# A nanobody against a diatom NIPSNAP protein

The target is a NIPSNAP domain-containing protein from diatoms (Bacillariophyta). Its site combines a partly hydrophobic helix and strand with loops that offer acidic side chains and exposed backbone.

Target sequence: MSRAPGLGRALQTLRVGSLPPTAIRTATATRSSSSSPLVELREYALKPEFSTPYLYATGTAADLRKSLSPLRFFSMPDTGGELNKATHAYYYQGGHEERNAKRAAMATNAEWKAYLESCRPCMNSQSSLLFVEAPLVGQMDQVLGLADEPQSDNGNDTILEIRRYKLKLGYDTVPKFLNLFAQGLPSKLNADGTDPTTSLVTLLYCEVGRLNEVIEIWRHGDGSAAMEQSRVAARNAHEWREAIASIADLAIEFSSTIHKPAPFSPIR

Starting nanobody: QLQLVESGGGLVQAGGSMRLSCAASGTISDYVMGWHRQAPGKQRELVAKIRNSSTRYDDSVKGRFTISRDNTKNTVYLQMNSLKVEDTAVYYCAASNLILRGLDYWGQGTQVTVSS

The two are predicted to dock like this:
């Protein structure tokens, strides 16, 4: 049983907050940060009038970006918040060491510098947040949606549904969220009526940034109609509904935005 | 790794019927199952997908083709009725994860030839 199909095994891997104190201390002292994968979420606040030129320049440099960094998705918001904030995610299997090395190499790359100079006028600000992928979903390192290999869907109507949770303060709040999510997830994934193009992309909890933040990302290959159909189906996913109700008690705020992936995005 | 093996293809006259089967090497309840086809010189295209009881069909086959699955037998079916010459293609079974990862799993394909 090399694959872990059951939720019980996912729950065991999600119990970071339940680790014995000595295991946490020992892991911190003896484990290399390069063995702890990270997801970097970068967001660029664009000037509204420069979104189109920014996307053209970024599309032209897409192969360069992919050669220098482990890009997993690049998307623009469609609705649910600010419309001029480009969002892109990177998976560093080697953790902080890999990120530091790749960021340093990018800083000295002349073609990358030229790209950045062309895009600087389009931006008001940049942000970077680091996350850990929840063990039950740890699949972003396996995304192979390269430009020449189509997804199994026929359409170009893909949306990314990005749900962000700001949780109450507390050292066990994120672990409680992750356990509840893992308990409810199978009933959502298996709910009758769920659109065939709906899939969970990832679940992220913050490592550097807003520490009580969790991000849940879904892909809907047939667009907002698929998302709506899947939301309707989820209303009959009783374990999911119980989990979400309990998660709501842990949350200060949560929001949903819909993004459209760029044509060069690996997840699209 | 999930392995998929198609069967049931062959020669059939226009207006006829045919049923394709796809046997999986493991449990399929964790997957979205589908049928795709590729005619000579054309790109592979989706024919139908099934997730639990939810189905989605290409417009060219709606009302003529029916996808179904038997999770206890780890098998997916495509019932093809009122076949047309333009349905001639290699038909592939595919499995996609409910959690997005990697490329889909594909079978080797089975030839369907519809003669006039």
């Amino acid at each position: 049983m090399s694959r872990a199909p059951g939720l019980g095994r996912a729950l065991q891997t999600l119990r970071v907050g339940s680790l014995p104190p000595t295991a946490i201390r020992t892991a911190t002292a003896t484990r290399s940060s390069s063995s702890s994968p990270l997801v970097e979420l970068r967001e660029y606040a664009l000037k509204p009038e420069f979104s189109t030129p920014y996307l053209y320049a970024t599309g032209t440099a897409a192969d360069l970006r992919k050669s220098l960094s482990p890009l997993r998705f690049f998307s623009m918001p469609d609705t649910g918040g600010e419309l001029n904030k480009a969002t892109h995610a990177y998976y560093y299997q080697g953790g902080h060491e890999e990120r530091n090395a790749k960021r340093a190499a990018m800083a000295t790359n002349a073609e990358w510098k030229a790209y950045l100079e062309s895009c600087r006028p389009c931006m008001n600000s940049q942000s970077s947040l680091l996350f850990v992928e929840a063990p039950l979903v740890g699949q972003m390192d396996q995304v192979l949606g390269l430009a020449d290999e189509p997804q199994s869907d026929n359409g170009n109507d893909t949306i990314l549904e990005i749900r962000r949770y700001k949780l109450k303060l507390g050292y066990d709040t994120v672990p409680k969220f992750l356990n509840l999510f893992a308990q409810g997830l199978p009933s959502k994934l298996n709910a009758d009526g769920t659109d065939p193009t709906t899939s969970l992309v990832t679940l992220l909890y913050c490592e550097v940034g807003r520490l009580n933040e969790v991000i849940e990302i879904w892909r809907h290959g047939d667009g907002s109609a698929a998302m709506e159909q899947s939301r309707v189906a989820a209303r009959n996913a009783h374990e999911w509904r119980e989990a979400i109700a309990s998660i709501a008690d842990l949350a200060i705020e949560f929001s949903s935005t819909i993004h459209k992936p760029a044509p060069f995005s690996p997840i699209r | 790794q999930l392995q998929l093996v198609e069967s049931g293809g062959g020669l059939v006259q226009a207006g006829g019927s045919m049923r394709l089967s796809c046997a999986a090497s493991g449990t399929i309840s964790d997957y979205v199952m589908g049928w795709h086809r590729q005619a000579p010189g054309k790109q592979r295209e989706l024919v139908a997908k099934i997730r639990n009881s939810s189905t989605r069909y290409d417009d060219s086959v709606k009302g003529r083709f029916t996808i179904s699955r038997d999770n206890t037998k780890n098998t997916v079916y495509l019932q093809m009725n009122s076949l047309k010459v333009e349905d001639t293609a290699v038909y592939y079974c595919a499995a996609s994860n409910l959690i997005l990862r990697g490329l889909d799993y594909w079978g080797q394909g089975t030839q369907v030839t519809v003669s006039s």

However plausible, the structures and binding effects here are computed, not measured. Numbering is sequential along each chain, with no antibody scheme.

Initially, the binder's CDR2 lies along the target loop around Pro196, while CDR3 meets target Leu189 and Leu200. Each round mutates the incumbent, the best design so far. Mutations always belong to the binder.

## The CDR3 loop

Is Leu98Tyr predicted to enhance affinity, reduce it or leave it unchanged? To reduce it, so the starting design stays. Leucine rests against target Leu189 and shares a backbone hydrogen bond with Leu200. Tyrosine touches target Leu189 and Asn190, but the binder shifts and that bond disappears. The larger ring may pull CDR3 out of register, and new contacts with target Met140 and Asn154 apparently do not compensate.

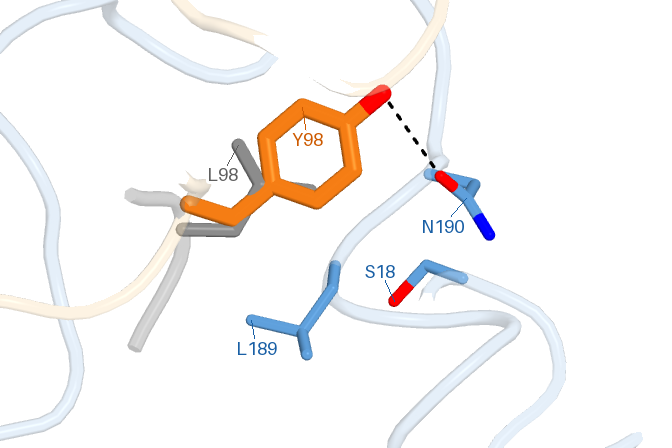
Leu98Tyr, with the old side chain in gray, the new in orange, and target residues including Leu189 and Asn190 in blue. These views use one predicted model apiece and draw its polar contacts as dashes; a bond that most other predictions lack is treated as absent in the text.

Is the Arg101Leu variant predicted to bind less well than the incumbent? Yes, far less well. Arginine only grazes target Gln139 and Gln142, whereas leucine settles against Val201 and Ile267. In the shifted pose, binder Leu98 and Leu100 lose their backbone bonds to target Leu200. The new leucine may compete for the patch that binder Leu100 occupies.

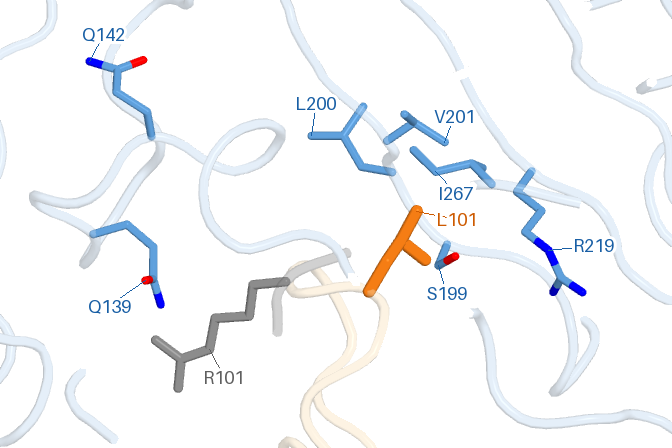
Arg101Leu with target Gln139, Gln142, Val201 and Ile267.

Could you say whether Ile99Trp is a predicted improvement? No, it is a large step backward. Isoleucine fits against target Leu189 and Leu200, but with tryptophan the binder cannot be placed reliably. The double ring is probably too bulky here.

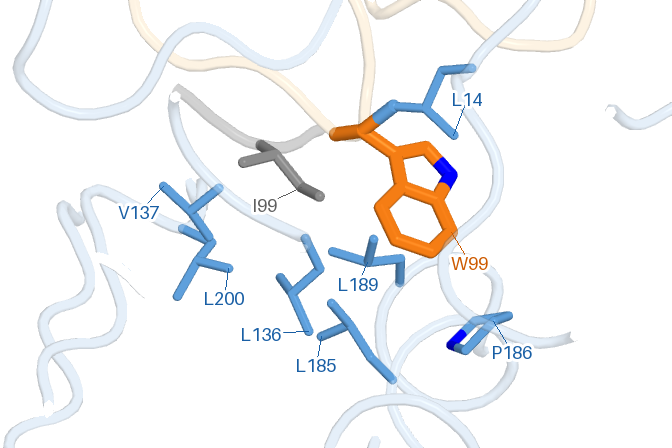
Ile99Trp with target Pro186, Leu189 and Leu200.

Is Leu100Val expected to raise or lower affinity? It is expected to lower it. Leucine contacts target Val201, Arg219 and Ile267, and its backbone bonds to Leu200. Valine meets target Met140 instead, and the binder moves, with residues 98 and 99 also losing hold of target Leu200. The shorter side chain may be unable to anchor this arrangement.

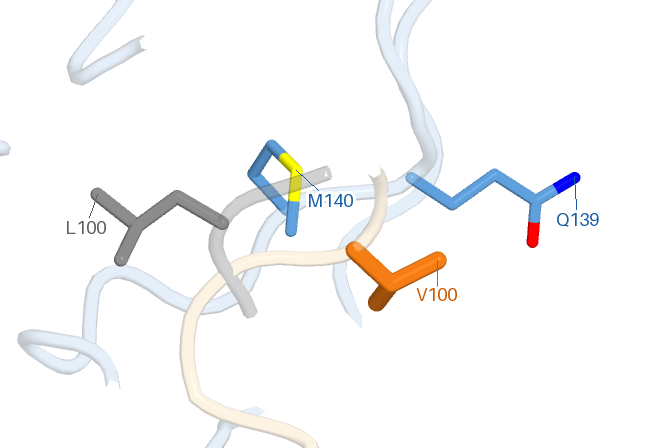
Leu100Val with target Gln139 and Met140, the old binder laid onto the new pose.

## CDR2 alongside CDR3

Would Lys49Trp, Arg56His and Ile99Tyr together be worth keeping? No, predicted binding declines sharply. In the incumbent's CDR2, Lys49 forms a salt bridge with target Asp153, and Arg56 pairs with target Asp195 and Asp222. The variant has no dependable pose. Lost charge pairing could be responsible, as could a polar ring beside target Leu189 and Leu200.

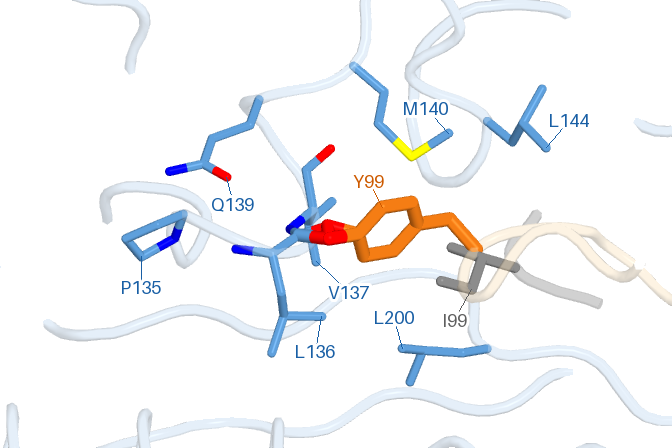
Ile99Tyr with target Met140, Leu144 and Leu200.

How is the combination of Arg51Ser, Ser53Lys and Ile99Tyr categorised? As strongly affinity-reducing, by prediction. Binder Arg51 hydrogen-bonds to the backbone of target Leu189, Asp195 and Thr198, while binder Ser53 merely brushes target Asp192. No convincing complex emerges. Losing the arginine is a plausible cause, but the added lysine and tyrosine cannot be cleared.

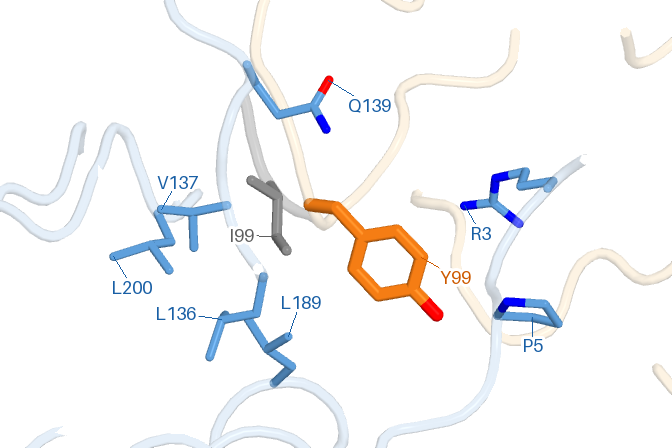
Ile99Tyr, laid onto the earlier pose, with target Leu189 and Leu200.

Does Arg51Phe alone bind less well in the prediction? Yes, much less well. Arginine lies against target Thr194 and Pro196 while bonding to the surrounding backbone. Phenylalanine offers bulk but no side-chain hydrogen-bond donor, which probably explains why the variant finds no reliable position.

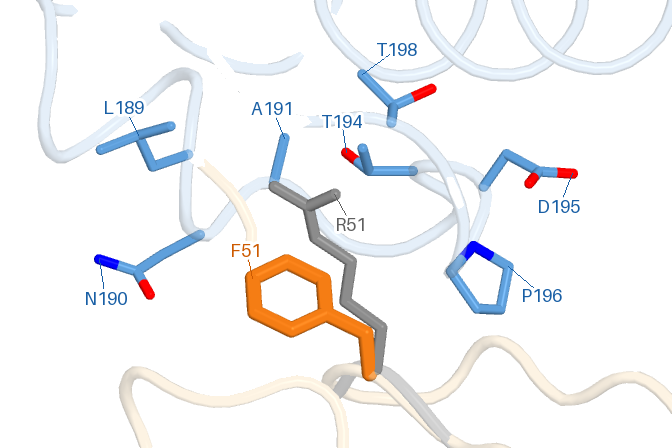
Arg51Phe, laid onto the earlier pose, with target Leu189, Asp195, Pro196 and Thr198.

Is Ser96Asp, in CDR3, predicted to improve on the incumbent? No, it is a major setback. Serine lightly touches target Ser152, while aspartate holds no steady contact, and the shifted binder's Leu103 leaves target Glu149. Repulsion from this acidic loop is possible, though the contacts alone do not explain so large a loss.

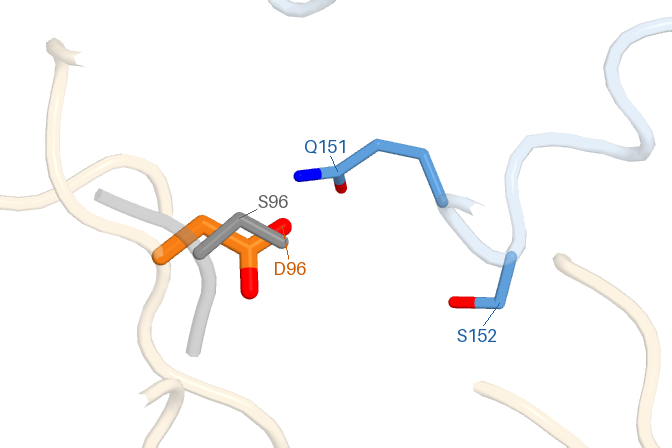
Ser96Asp with target Gln151 and Ser152.

## Across the CDR loops

Are Arg56Tyr, Ile99Phe and Leu100Ile together expected to enhance or reduce affinity? To enhance it, and this variant becomes the incumbent. Tyr56 trades salt bridges for close contact with target Pro196, Thr197 and Asp222. Phe99 lies along the target helix at Pro186, Leu189 and Asn190. Ile100 gives up the target strand and only skims Gln142, while the changed pose loosens binder Val32, His36 and Leu98 from the target. Aromatic packing may outweigh these losses, but no single mutation can take the credit.

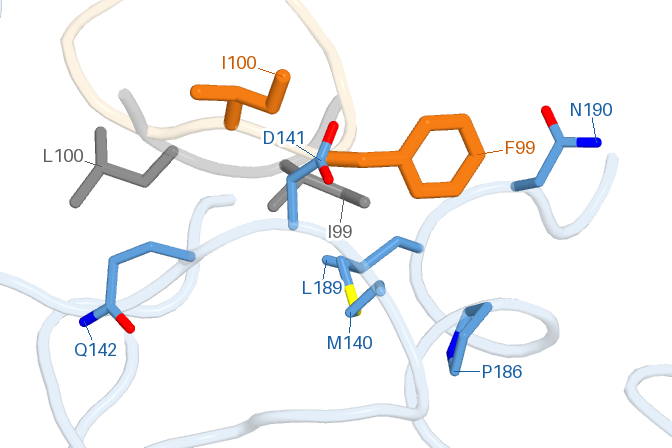
Leu100Ile and Ile99Phe with target Gln142, Pro186, Leu189 and Asn190, the old binder laid onto the new pose.

If Val32Ile, Arg51Lys and Phe99Leu were adopted, would they help? No, modelled binding falls steeply. Val32, in CDR1, hardly reaches target Pro196, but Arg51 holds the target backbone and Phe99 covers the helix. The variant yields no trustworthy pose. Lysine keeps the charge without arginine's broad array of donors, which may matter, although the three effects cannot be separated.

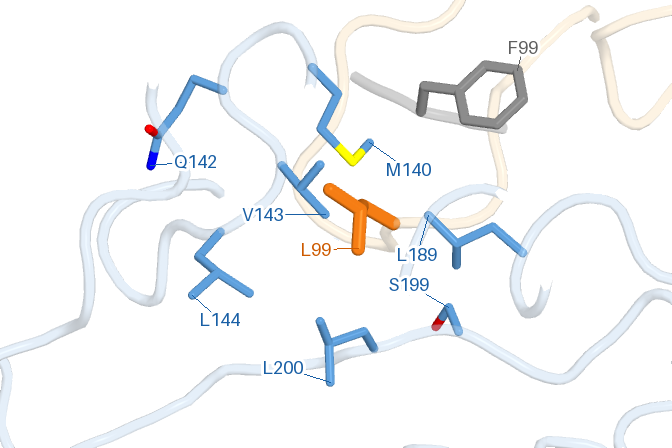
Phe99Leu, laid onto the earlier pose, with target Met140, Leu189 and Leu200.

Do Ser53Met, Ser54Arg and Ile100Val together count as enhancing, reducing or neutral? They greatly reduce predicted affinity. In the incumbent, Ser53 has no steady partner, Ser54 sits against target Pro196, and Ile100 grazes target Gln142. The variant's placement is uncertain, so crowding of the target loop by the long new side chains is only a guess.

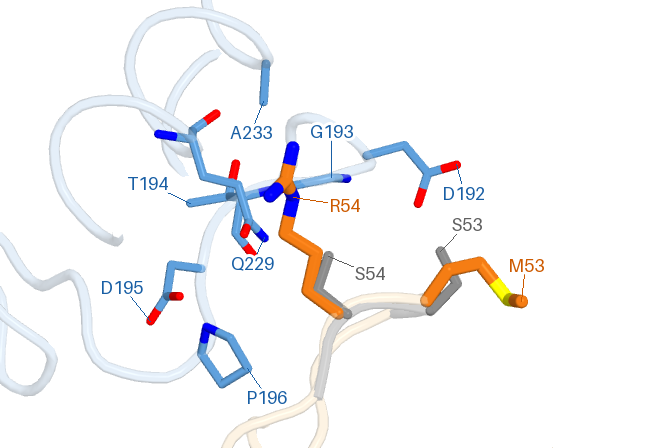
Ser54Arg and Ser53Met, laid onto the earlier pose, with target Asp192, Gly193 and Pro196.

## The target's helix, loop and strand

Is the Leu98Ile variant modelled to bind less well than the incumbent? No, better, and the mutation is carried forward. Leucine by now scarcely reaches target Leu189 and Asn190, whereas isoleucine nestles against Leu189 as the pose adjusts. Branching nearer the backbone may suit this helix surface without adding tyrosine's bulk.

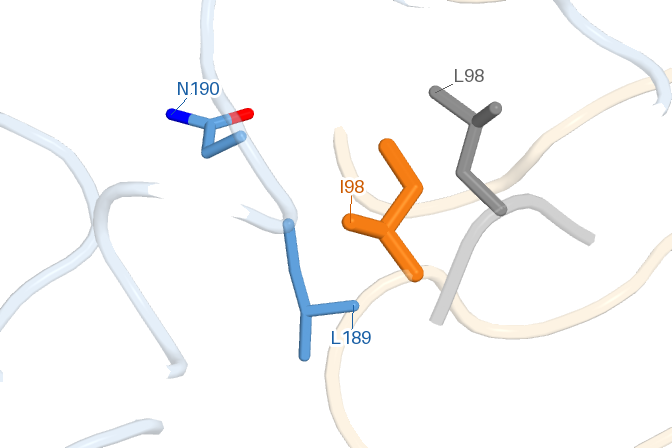
Leu98Ile with target Leu189 and Asn190.

Would you call Arg51Ser on its own a predicted improvement? No, a long step backward. Serine is presumably too short to replace arginine's bonds to the backbone of target Leu189, Asp195 and Thr198, and no credible pose results. With phenylalanine also faring badly, the position seems to need both reach and hydrogen-bond donors.

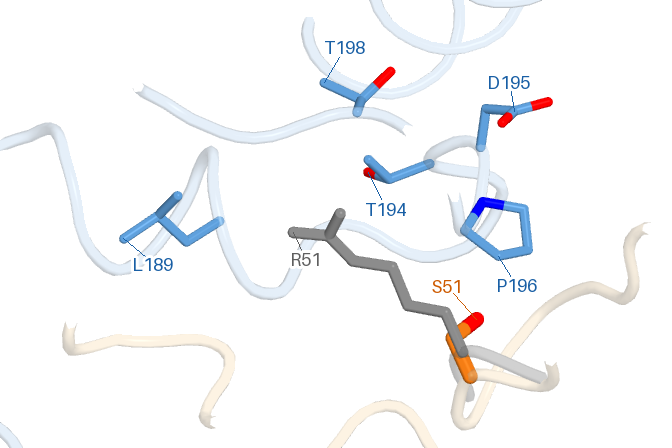
Arg51Ser, laid onto the earlier pose, with target Leu189, Asp195 and Thr198.

Is Arg101Met expected to strengthen or weaken binding? To weaken it greatly. In this incumbent, arginine lies against target Val201 and hydrogen-bonds to its backbone. Methionine touches target Ser199 and Leu200 in a shifted pose, without that bond. As with leucine earlier, hydrophobic contact appears a poor substitute for arginine's polar tip.

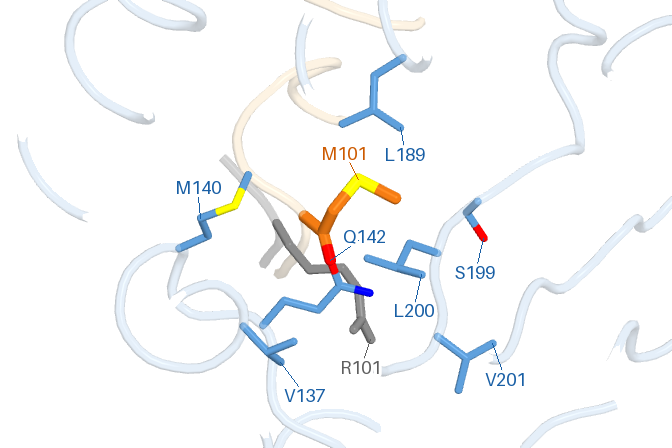
Arg101Met with target Ser199, Leu200 and Val201.

Would Arg51Lys, Phe99Leu and Arg101Pro be worth adopting together? No, computed binding drops severely. They replace both arginines that bond to the target backbone, along with the ring on the helix, and the complex cannot be modelled with confidence. Proline may also distort CDR3, but each mutation's share is unknown.

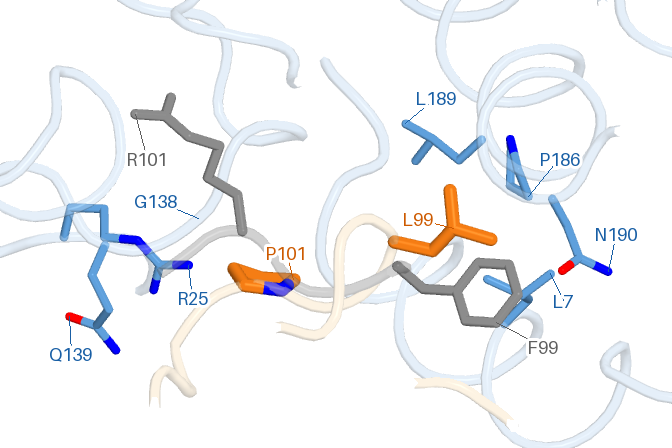
Arg101Pro and Phe99Leu, laid onto the earlier pose, with target Pro186, Leu189 and Asn190.

Which category fits Ser54Ala: enhancing, reducing or neutral? It is predicted to enhance affinity, and it joins the incumbent. Serine contacts target Pro196; alanine keeps that contact and adds Gly193 as the binder shifts. A methyl group may fit this close approach better than a hydroxyl that no longer bonds to the target.

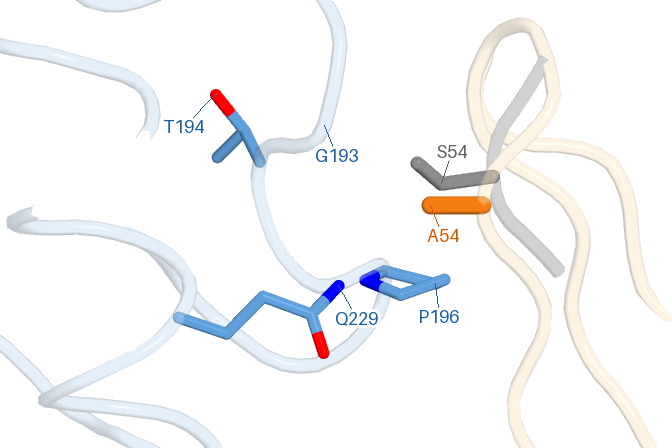
Ser54Ala with target Gly193, Thr194 and Pro196.

Is Phe99Leu alone predicted to bind less well than the incumbent? Yes, less well, so phenylalanine stays. Its ring now spans target Met140, Pro186, Leu189 and Asn190, while leucine retains only Leu189, suggesting that breadth matters. The loss is milder than in the combinations containing Phe99Leu, hinting that their other mutations add harm, though the backgrounds differ.

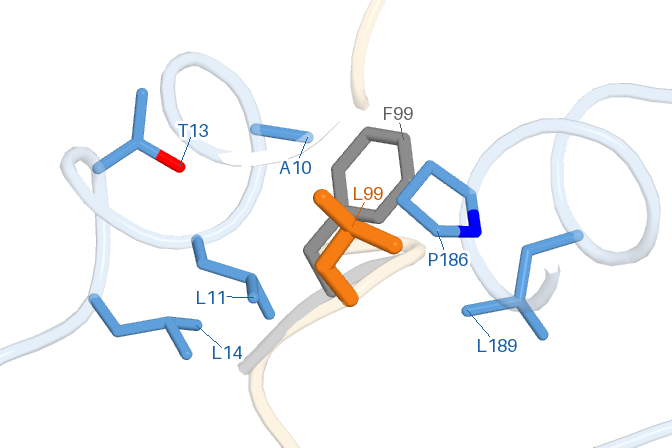
Phe99Leu with target Pro186 and Leu189, the old binder laid onto the new pose.

## The whole interface

The best design carries Ser54Ala, Arg56Tyr, Leu98Ile, Ile99Phe and Leu100Ile. It is predicted to bind far better than the starting nanobody, with a confidently modelled interface.

Final sequence: QLQLVESGGGLVQAGGSMRLSCAASGTISDYVMGWHRQAPGKQRELVAKIRNSATYYDDSVKGRFTISRDNTKNTVYLQMNSLKVEDTAVYYCAASNIFIRGLDYWGQGTQVTVSS

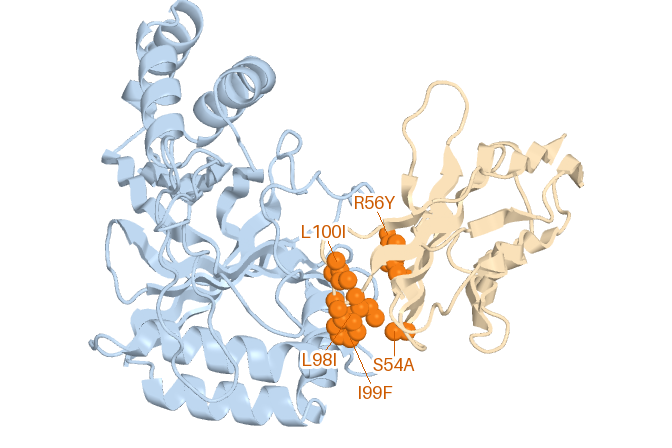
The final complex, with the target in pale blue, the binder in pale orange and side chains that differ from the start as orange spheres.

What does this target want from a binder? In CDR2, the predictions favor arginine at 51, bonding to the backbone of target Leu189, Asp195 and Thr198. Around it, a small Ala54 and an aromatic Tyr56 lie against target Pro196, while binder Lys49 pairs with target Asp153.

In CDR3, they favor a compact isoleucine at 98 and phenylalanine at 99 over the helix around target Leu189. Binder Ile100 meets target Gln142, and binder Arg101 bonds to the backbone of target Gln142 and Val201 while lying along Val143 to Gly145. Support for the binder's Lys49, Tyr56 and Ile100 is less direct, since none is tested in isolation.

The predictions disfavor replacing binder Arg51 or Arg101, or placing aspartate at 96, tyrosine at 98, or tryptophan or leucine at 99. Overall, they favor hydrophobic side chains sized to the target's surface, flanked by arginines that reach its backbone.